A glutamate on a β-strand of YxiG, an uncharacterized protein from Bacillus subtilis, marks the site addressed here, with a phenylalanine beside it and several loops nearby. The binder is an antibody Fv. All structures and outcomes are computed rather than measured, with each effect on binding judged from a predicted complex.

Target sequence: MTMYQTINEWVDYIDKGCSVLHLDFNVFKKELSLDIKVFEDEGEYTHKISFQNVASAYYSADVGDMRLEKIDPEEYNWQVFEMSYHPEGIGNLSNSIIPEYQSNANFLIDMNRMLIAIEAETVRFDDQSFYAYQLNTK

Starting Fv: VH: QVQLQESGPGLVKPSQTLSLTCSFSGFSLSSTLYRAGWIRQPSGKGLEWLAHIRWSDKTVYNPSLKSRLTISKDTSKNQVSLKITSVTAADTAVYFCAHHEFKSRALDYWGQGTLVTVSS VL: DIQMTQSTSSLSASVGDRVTITCRASQSIFKILNWYQQKPGKAVKLLIYYASDLQSGVPSRFSGSGSGTDYTLTISSLQQEDFATYFCQQSFRRTFTFGQGTKLEIK

Co-folded model of the target and the binder:
Amino acid sequence: MTMYQTINEWVDYIDKGCSVLHLDFNVFKKELSLDIKVFEDEGEYTHKISFQNVASAYYSADVGDMRLEKIDPEEYNWQVFEMSYHPEGIGNLSNSIIPEYQSNANFLIDMNRMLIAIEAETVRFDDQSFYAYQLNTK
Amino acid sequence: QVQLQESGPGLVKPSQTLSLTCSFSGFSLSSTLYRAGWIRQPSGKGLEWLAHIRWSDKTVYNPSLKSRLTISKDTSKNQVSLKITSVTAADTAVYFCAHHEFKSRALDYWGQGTLVTVSS
Amino acid sequence: DIQMTQSTSSLSASVGDRVTITCRASQSIFKILNWYQQKPGKAVKLLIYYASDLQSGVPSRFSGSGSGTDYTLTISSLQQEDFATYFCQQSFRRTFTFGQGTKLEIK
Repeated sequence: MTMYQTINEWVDYIDKGCSVLHLDFNVFKKELSLDIKVFEDEGEYTHKISFQNVASAYYSADVGDMRLEKIDPEEYNWQVFEMSYHPEGIGNLSNSIIPEYQSNANFLIDMNRMLIAIEAETVRFDDQSFYAYQLNTK
Repeated sequence: QVQLQESGPGLVKPSQTLSLTCSFSGFSLSSTLYRAGWIRQPSGKGLEWLAHIRWSDKTVYNPSLKSRLTISKDTSKNQVSLKITSVTAADTAVYFCAHHEFKSRALDYWGQGTLVTVSS
Repeated sequence: DIQMTQSTSSLSASVGDRVTITCRASQSIFKILNWYQQKPGKAVKLLIYYASDLQSGVPSRFSGSGSGTDYTLTISSLQQEDFATYFCQQSFRRTFTFGQGTKLEIK
């Protein structure tokens, strides 16, 4: 059973490599959740990540002109390539993929040519909940 | 256009620390959603990935070499650096730096490489 | 860790030939596989990413295919500038690994 004491420890564990099995965004409950499978030397482990009290979410399915092309889910593995936690918000994103994006998002997920930015008050990893919103905290 | 230029010592004595620097032009290390890393190639051999550093300053290392590697980034100089401690003749190689962008999920721009020889 | 194997270390071919280079992963990598071209004295060049997507500026005679553990790079009509060493590389894990390389030589 995987138990960590901080958001960064959980994020570092997930960042080692995992696939997204399911993603759900319940807009009315302001909850965004991911079912993931993490790959370890001794086996594979399934976890649930729940972002709670979501204030904003950004999703981009690809880059440039390919953003509107259909993705065949059978051809793509929804792997988490990178996950990061930004308690003070990600601020202005500027690169060749997202030239103009300003966000208070505190979580960023790079998902195999997909980008998800999430602004959430609380994140839960399995049965462990953490307060995640520190923007403008004094 | 992204361009990368490696700089290194050329010759390093065994047991010393090898230091390498990669200078970026056409791309700012103050931006986001990128990775920059190092790959090496011993003479007549294949490519071996060493490390990368992310825009978030998180680092990832080749597990077989992790205890000897340190990658760092200096955004004010637009440079990425690699240190390899306790070098031996096995560390003699051409060292490349490379850029990784979200779109390709691959090492889309490489430097020309710099030869480092470990010899007494 | 994921081992990448290019079983053929060297191929000889003539201009105009169709060439296929293979790469096998020790486990499924879900098409998160890239191909690179290396020529002496030149920077390494990305050719193909995500198993089959052509990098900008790469000639259309290059193509990639495969899934699971087995991947191929194909050059449909070999040109003089295509004589080089070709590497596959997985980026499915955050720790990258390369195949050993396949050198394409003039027959």

Numbering is sequential along each chain. Binder residues are marked heavy or light, and all others belong to the target. Initially, heavy R35 and heavy R54 form salt bridges with the glutamate, E82, while heavy L33 lies against L108 and L115. Each design is made from and compared with the reference, the best design so far.

## Design 1

Once heavy S56→D + heavy S104→M + light I32→N are in the sequence, predicted affinity is slightly higher. Heavy D56 settles against H86, which the serine only grazed, and a carboxylate plausibly suits that histidine. The other two positions make marginal contact, but no edit can be credited individually. All three carry forward.

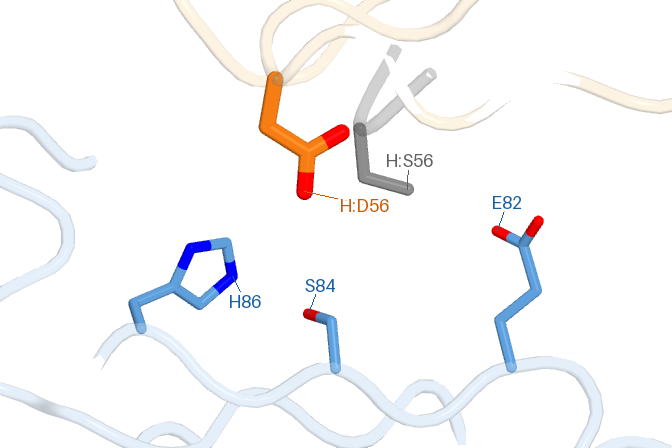
Heavy S56→D near target E82, S84 and H86, with the old side chain gray, the new one orange and target residues blue. Dashes in these pictures mark polar contacts in a single prediction; the description keeps to bonds found in a majority of the models.

## Design 2

Predicted affinity after heavy T32→S + heavy R105→G stands slightly above that of the reference. The pose shifts, and heavy S32 trades the threonine's contacts with N92 for packing against L93 and backbone hydrogen bonds to S94 and N95. Heavy G105 gives up the arginine's contacts with F81 and N112. Smaller residues may let the Fv seat differently, and both are kept.

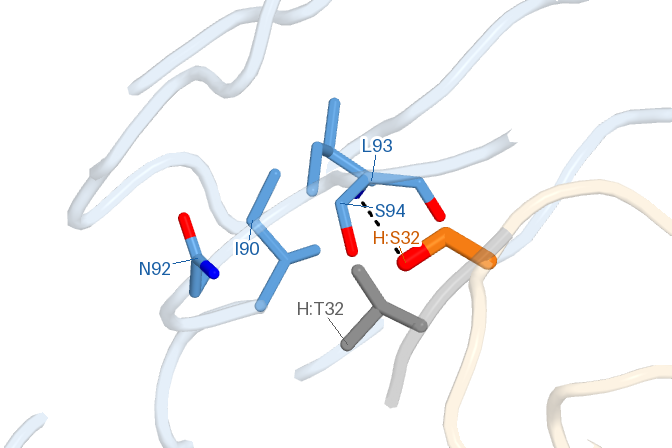
Heavy T32→S near target I90, N92, L93 and S94.

## Design 3

Once heavy S31→L + heavy L33→W + heavy R54→N are made, the binder is expected to grip more loosely than the reference. In a shifted pose, heavy L31 adds contact with S94 and heavy W33 reaches as far as Y58 and V63. Heavy N54, however, replaces salt bridges to D15 and E82 with a hydrogen bond to E82. The added packing may not repay the lost charge pairing.

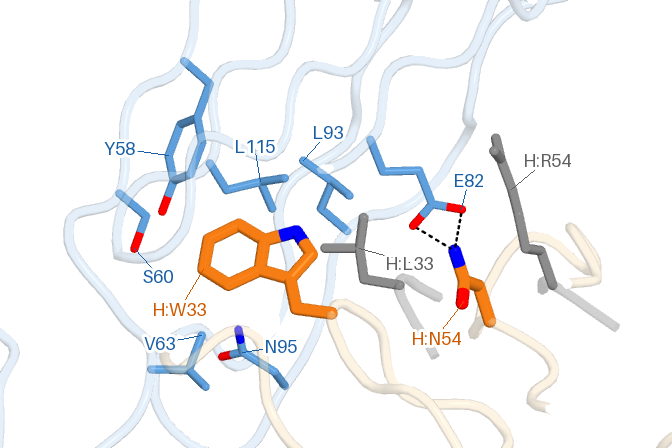
Heavy L33→W + heavy R54→N among target Y58, V63, E82, L93 and L115.

## Design 4

The light F92→Y + light R94→K edits leave modelled affinity about unchanged. Where the arginine only brushed D12 and D15, light K94 pairs with D15 and bonds to the D15 and F81 backbones. Light Y92 loses the phenylalanine's hold on F39 and Q79, so gain and loss may cancel. The reference stays.

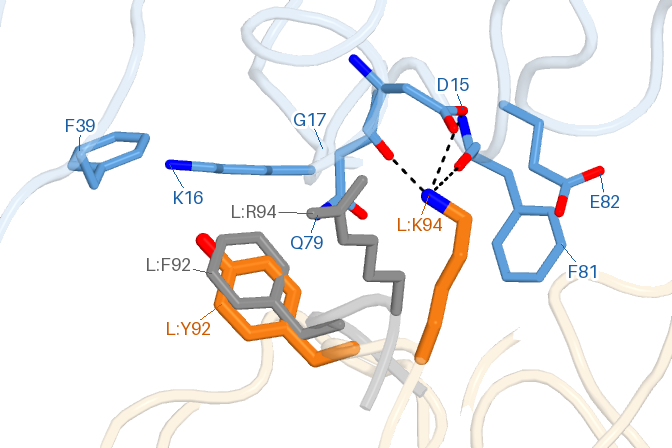
Light F92→Y + light R94→K near target D15, F39, Q79 and F81.

## Design 5

With heavy S30→A + heavy S31→K + heavy R35→Y in the sequence, predicted affinity is lower. Heavy A30 remains off the target, and heavy K31 retains contact with N95. Heavy Y35 rests against F81 and E82 but offers the glutamate a hydrogen bond in place of a salt bridge. That exchange may contribute, as may heavy L33 parting from L115.

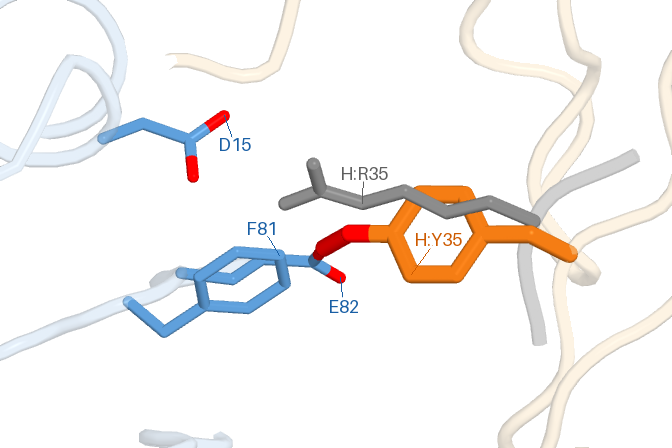
Heavy R35→Y near target D15, F81 and E82.

## Design 6

Computed affinity after heavy S31→E + heavy S32→T + heavy M104→S + light N32→I stands below that of the reference. The first two edits preserve their loop contacts. Heavy M104, which in the reference lies against F81, N112 and R113, gives way to a serine that only bonds to N112. Light I32 touches Q79 but loses the asparagine's hydrogen bond there and its contact with F81. These last two reversions seem the likelier cost.

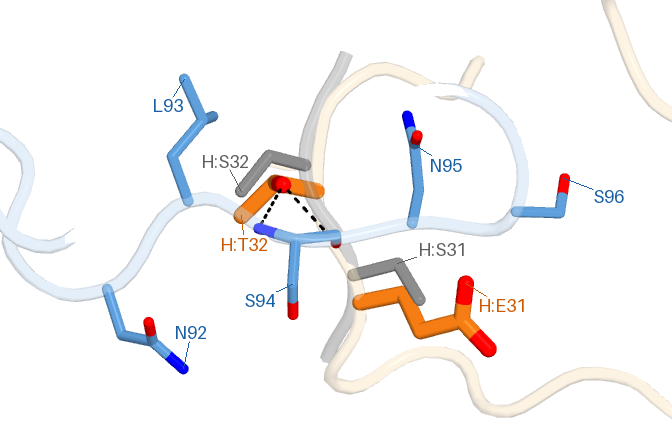
Heavy S31→E + heavy S32→T beside target N92 through S96.

## Design 7

Once heavy R35→Y + light F92→Y + light R94→K are made, the binder is predicted to grip about as tightly as the reference. Heavy Y35 again forfeits the E82 salt bridge, but the pose shifts and light K94 pairs with both D15 and E82, while light Y92 bonds to N77. The lysine may supply the charge missing in design 5. The reference is unchanged.

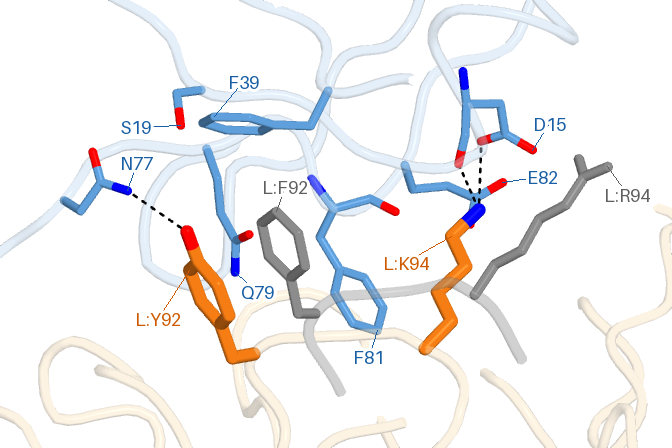
Light F92→Y + light R94→K near target D15, N77, Q79 and E82.

## Design 8

The heavy K58→N + heavy E101→S + light F92→H edits severely compromise predicted affinity. Heavy N58 loses the salt bridges to D12 and D15, heavy S101 the hydrogen bonds to S96, and light H92 the packing against F39 and Q79. The pose also moves. With separate patches weakened together, the cost cannot be apportioned.

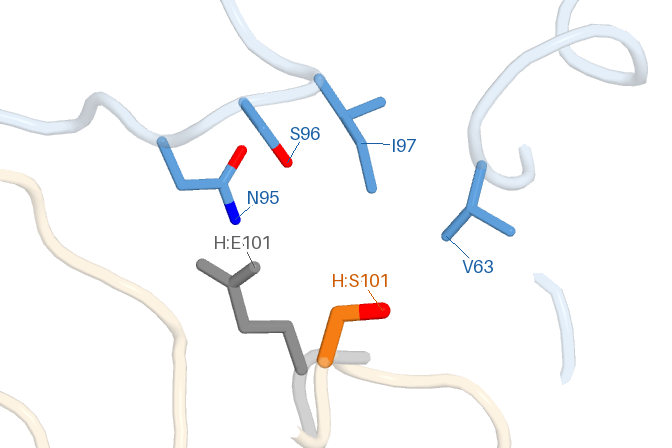
Heavy E101→S near target V63, N95, S96 and I97.

## Design 9

Once heavy W55→F + heavy V60→S + light F92→Y + light R94→K are in place, predicted affinity is higher. In a shifted pose, heavy F55 keeps L108 and exchanges the tryptophan's E82 and H86 contacts for nonpolar I90. Heavy S60 hydrogen-bonds to E82, where the valine made no lasting contact. Light Y92 bonds to N77, and light K94 bridges D15 and E82. Because the light pair alone is neutral in design 4, the gain appears to need one or both heavy edits. All four carry forward.

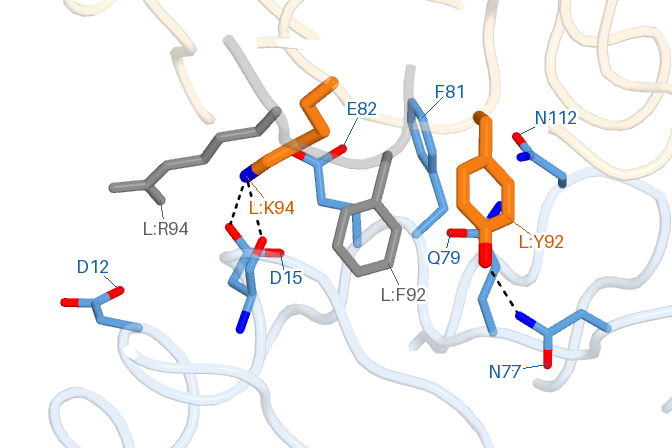
Light F92→Y + light R94→K near target D15, N77, Q79, F81 and E82.

## Design 10

Predicted affinity after heavy L33→N + heavy E101→N + light N32→L stands far below that of the reference. Heavy N33 bonds to S94 but abandons the leucine's nonpolar partners I98 and L115. Heavy N101 lets go of N95 and S96, and light L32 swaps a hydrogen bond to N112 for packing. A weaker hold on the loop around N95 is a plausible cause.

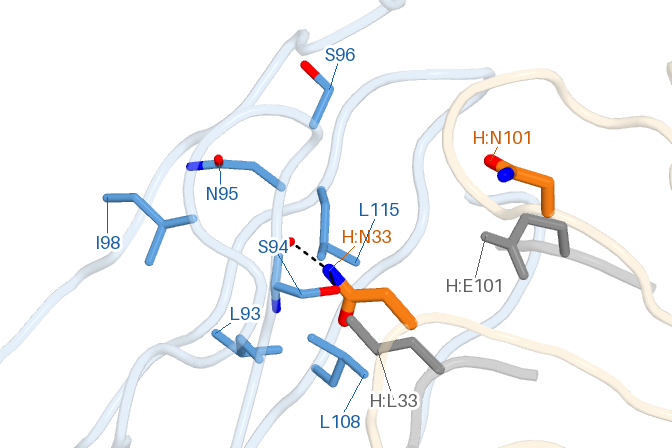
Heavy L33→N + heavy E101→N near target S94, N95, S96, I98 and L115.

## Design 11

Once heavy S32→T + heavy F102→A are made, the modelled grip is far looser than that of the reference. Heavy T32 keeps the bonds to the N92 and S94 backbones and adds contact with I90. Heavy A102 loses both the packing against D110 and a backbone hydrogen bond to N95. Removing the ring is the likelier cause, although it is not tested alone.

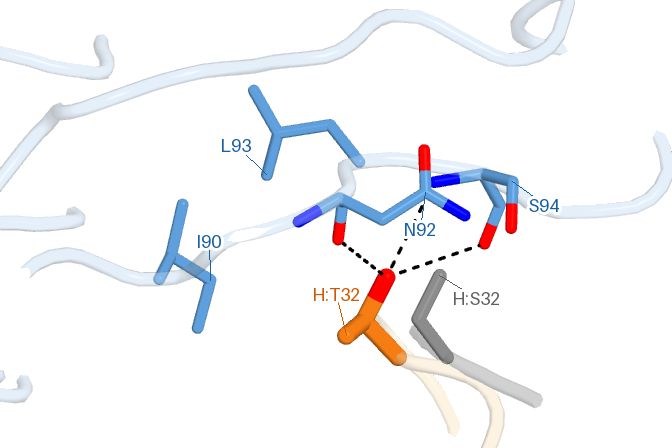
Heavy S32→T near target I90, N92, L93 and S94.

## Design 12

The heavy S32→N + light S91→L edits reduce predicted affinity. Heavy N32 bonds to the backbone of I90 instead of S94 and keeps N92. Light L91 retains its backbone bond to N112 and adds packing against F81. Nearby, light R93 loses its bond to Q79, but the contacts do not clearly explain the decline.

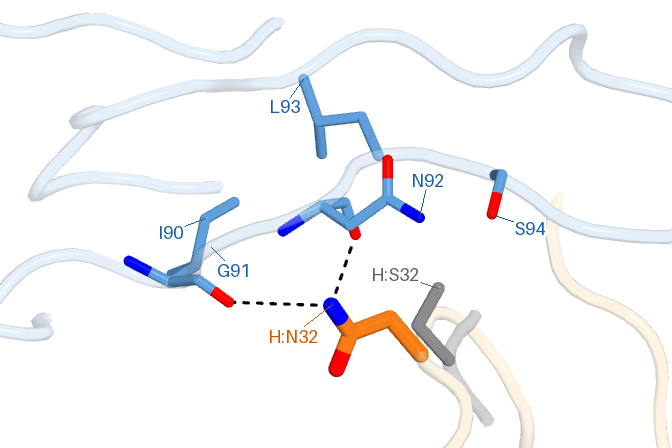
Heavy S32→N beside target I90 through S94.

## Design 13

With heavy L33→D + heavy S60→L in the sequence, computed affinity is far lower. Heavy D33 still meets L115 but no longer packs against L93 or I98, and heavy L60 cannot make the serine's hydrogen bond to E82. Both look like polarity mismatches, placing a charge among nonpolar side chains and a hydrocarbon where a hydroxyl met an acid.

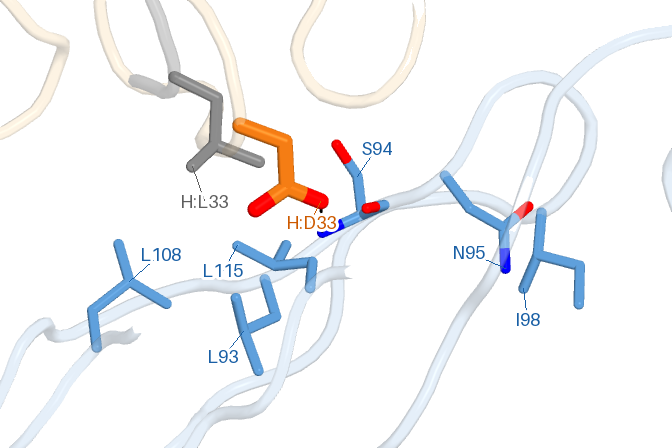
Heavy L33→D among target L93, S94, I98, L108 and L115.

## Design 14

Modelled affinity after heavy R35→V + light R93→F stands below that of the reference. Heavy V35 loses the arginine's contact with F81 and its salt bridges to E82 and D110. Light F93 gives up a hydrogen bond to Q79 and only skims K16 and F81. Nonpolar side chains appear to be poor substitutes opposite these polar partners.

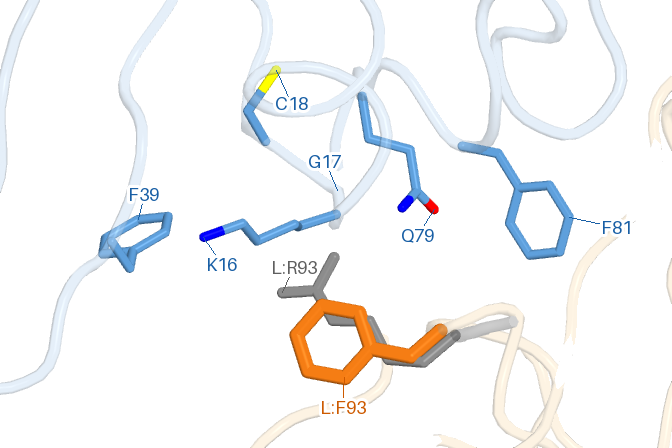
Light R93→F near target K16, F39, Q79 and F81.

## Design 15

Once heavy D56→S + light D53→V + light Y92→Q are made, the binder is expected to hold the target more loosely than the reference does. Heavy S56 loses the hydrogen bond and packing with H86, mirroring design 1. Light Q92 keeps the backbone bond to Q79 but loses the tyrosine's packing there and its bond to N77. New contact between light V53 and M66 apparently fails to compensate.

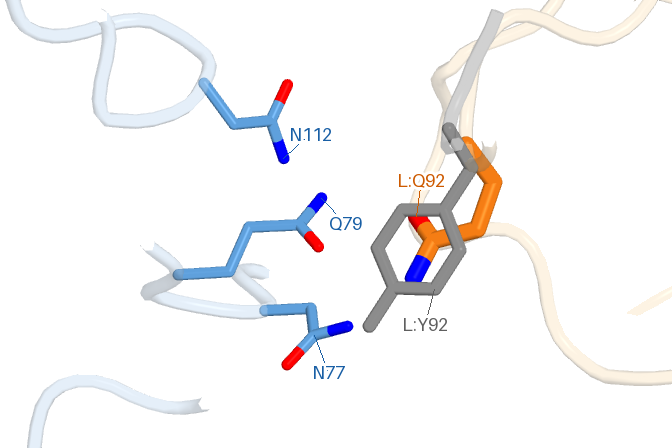
Light Y92→Q near target N77, Q79 and N112.

## Design 16

The heavy R54→K + light K31→T edits sharply compromise predicted affinity. Heavy K54 preserves the E82 salt bridge but loses the arginine's hydrogen bond to S84, while light position 31 is peripheral before and after. The pose shifts, and heavy S32 and heavy L33 lose bonds to N92 and N95. Arginine's broader bonding geometry may matter, though the local changes hardly explain so large a drop.

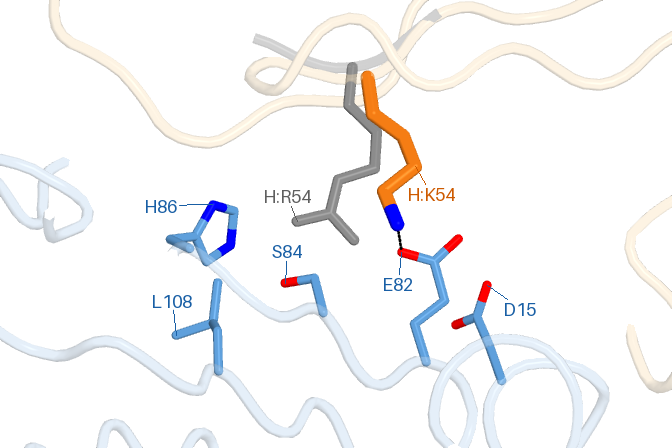
Heavy R54→K near target D15, E82, S84 and H86.

## The resulting Fv

Design 9 is the best overall and is predicted to bind far better than the starting Fv. It carries heavy T32→S + W55→F + S56→D + V60→S + S104→M + R105→G, together with light I32→N + F92→Y + R94→K.

Final Fv: VH: QVQLQESGPGLVKPSQTLSLTCSFSGFSLSSSLYRAGWIRQPSGKGLEWLAHIRFDDKTSYNPSLKSRLTISKDTSKNQVSLKITSVTAADTAVYFCAHHEFKMGALDYWGQGTLVTVSS VL: DIQMTQSTSSLSASVGDRVTITCRASQSIFKNLNWYQQKPGKAVKLLIYYASDLQSGVPSRFSGSGSGTDYTLTISSLQQEDFATYFCQQSYRKTFTFGQGTKLEIK

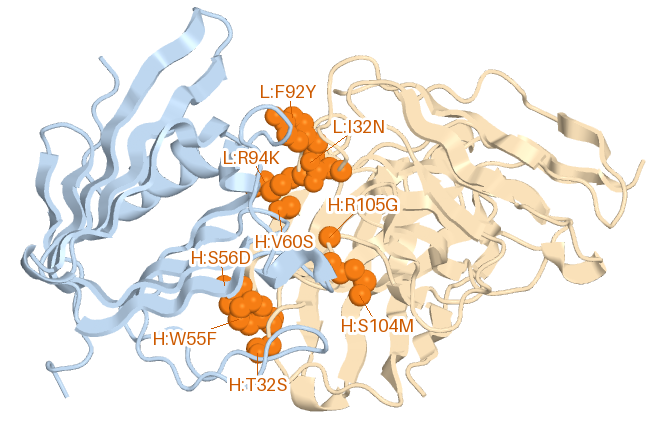
The whole final complex, with the target pale blue, the binder pale orange and side chains that differ from the start as orange spheres.

## What the predictions favor

Every design combines edits, so preferences at single positions are inferences. Around E82, D15 and D110, the predictions favor positive charge and hydrogen-bond donors: heavy R35, heavy R54, heavy K58, heavy S60 and light K94. Alongside them, heavy F55 covers I90 and L108, and heavy D56 suits H86.

Along the loop from N92 to I98, they favor a small hydroxyl at heavy 32, leucine at heavy 33 among L93, I98 and L115, glutamate at heavy 101 to reach S96, and an aromatic ring at heavy 102. Heavy K103, never edited, lies against D62, V63 and I97. Light Y92 and light R93 provide hydrogen bonds around N77 and Q79, as light N32 and light Y50 do at N112.

The predictions disfavor polar or charged replacements for heavy L33, shortening heavy E101 or heavy F102, and replacing heavy R54, even with lysine. They also disfavor removing positive charge from the acidic patch unless another residue supplies it.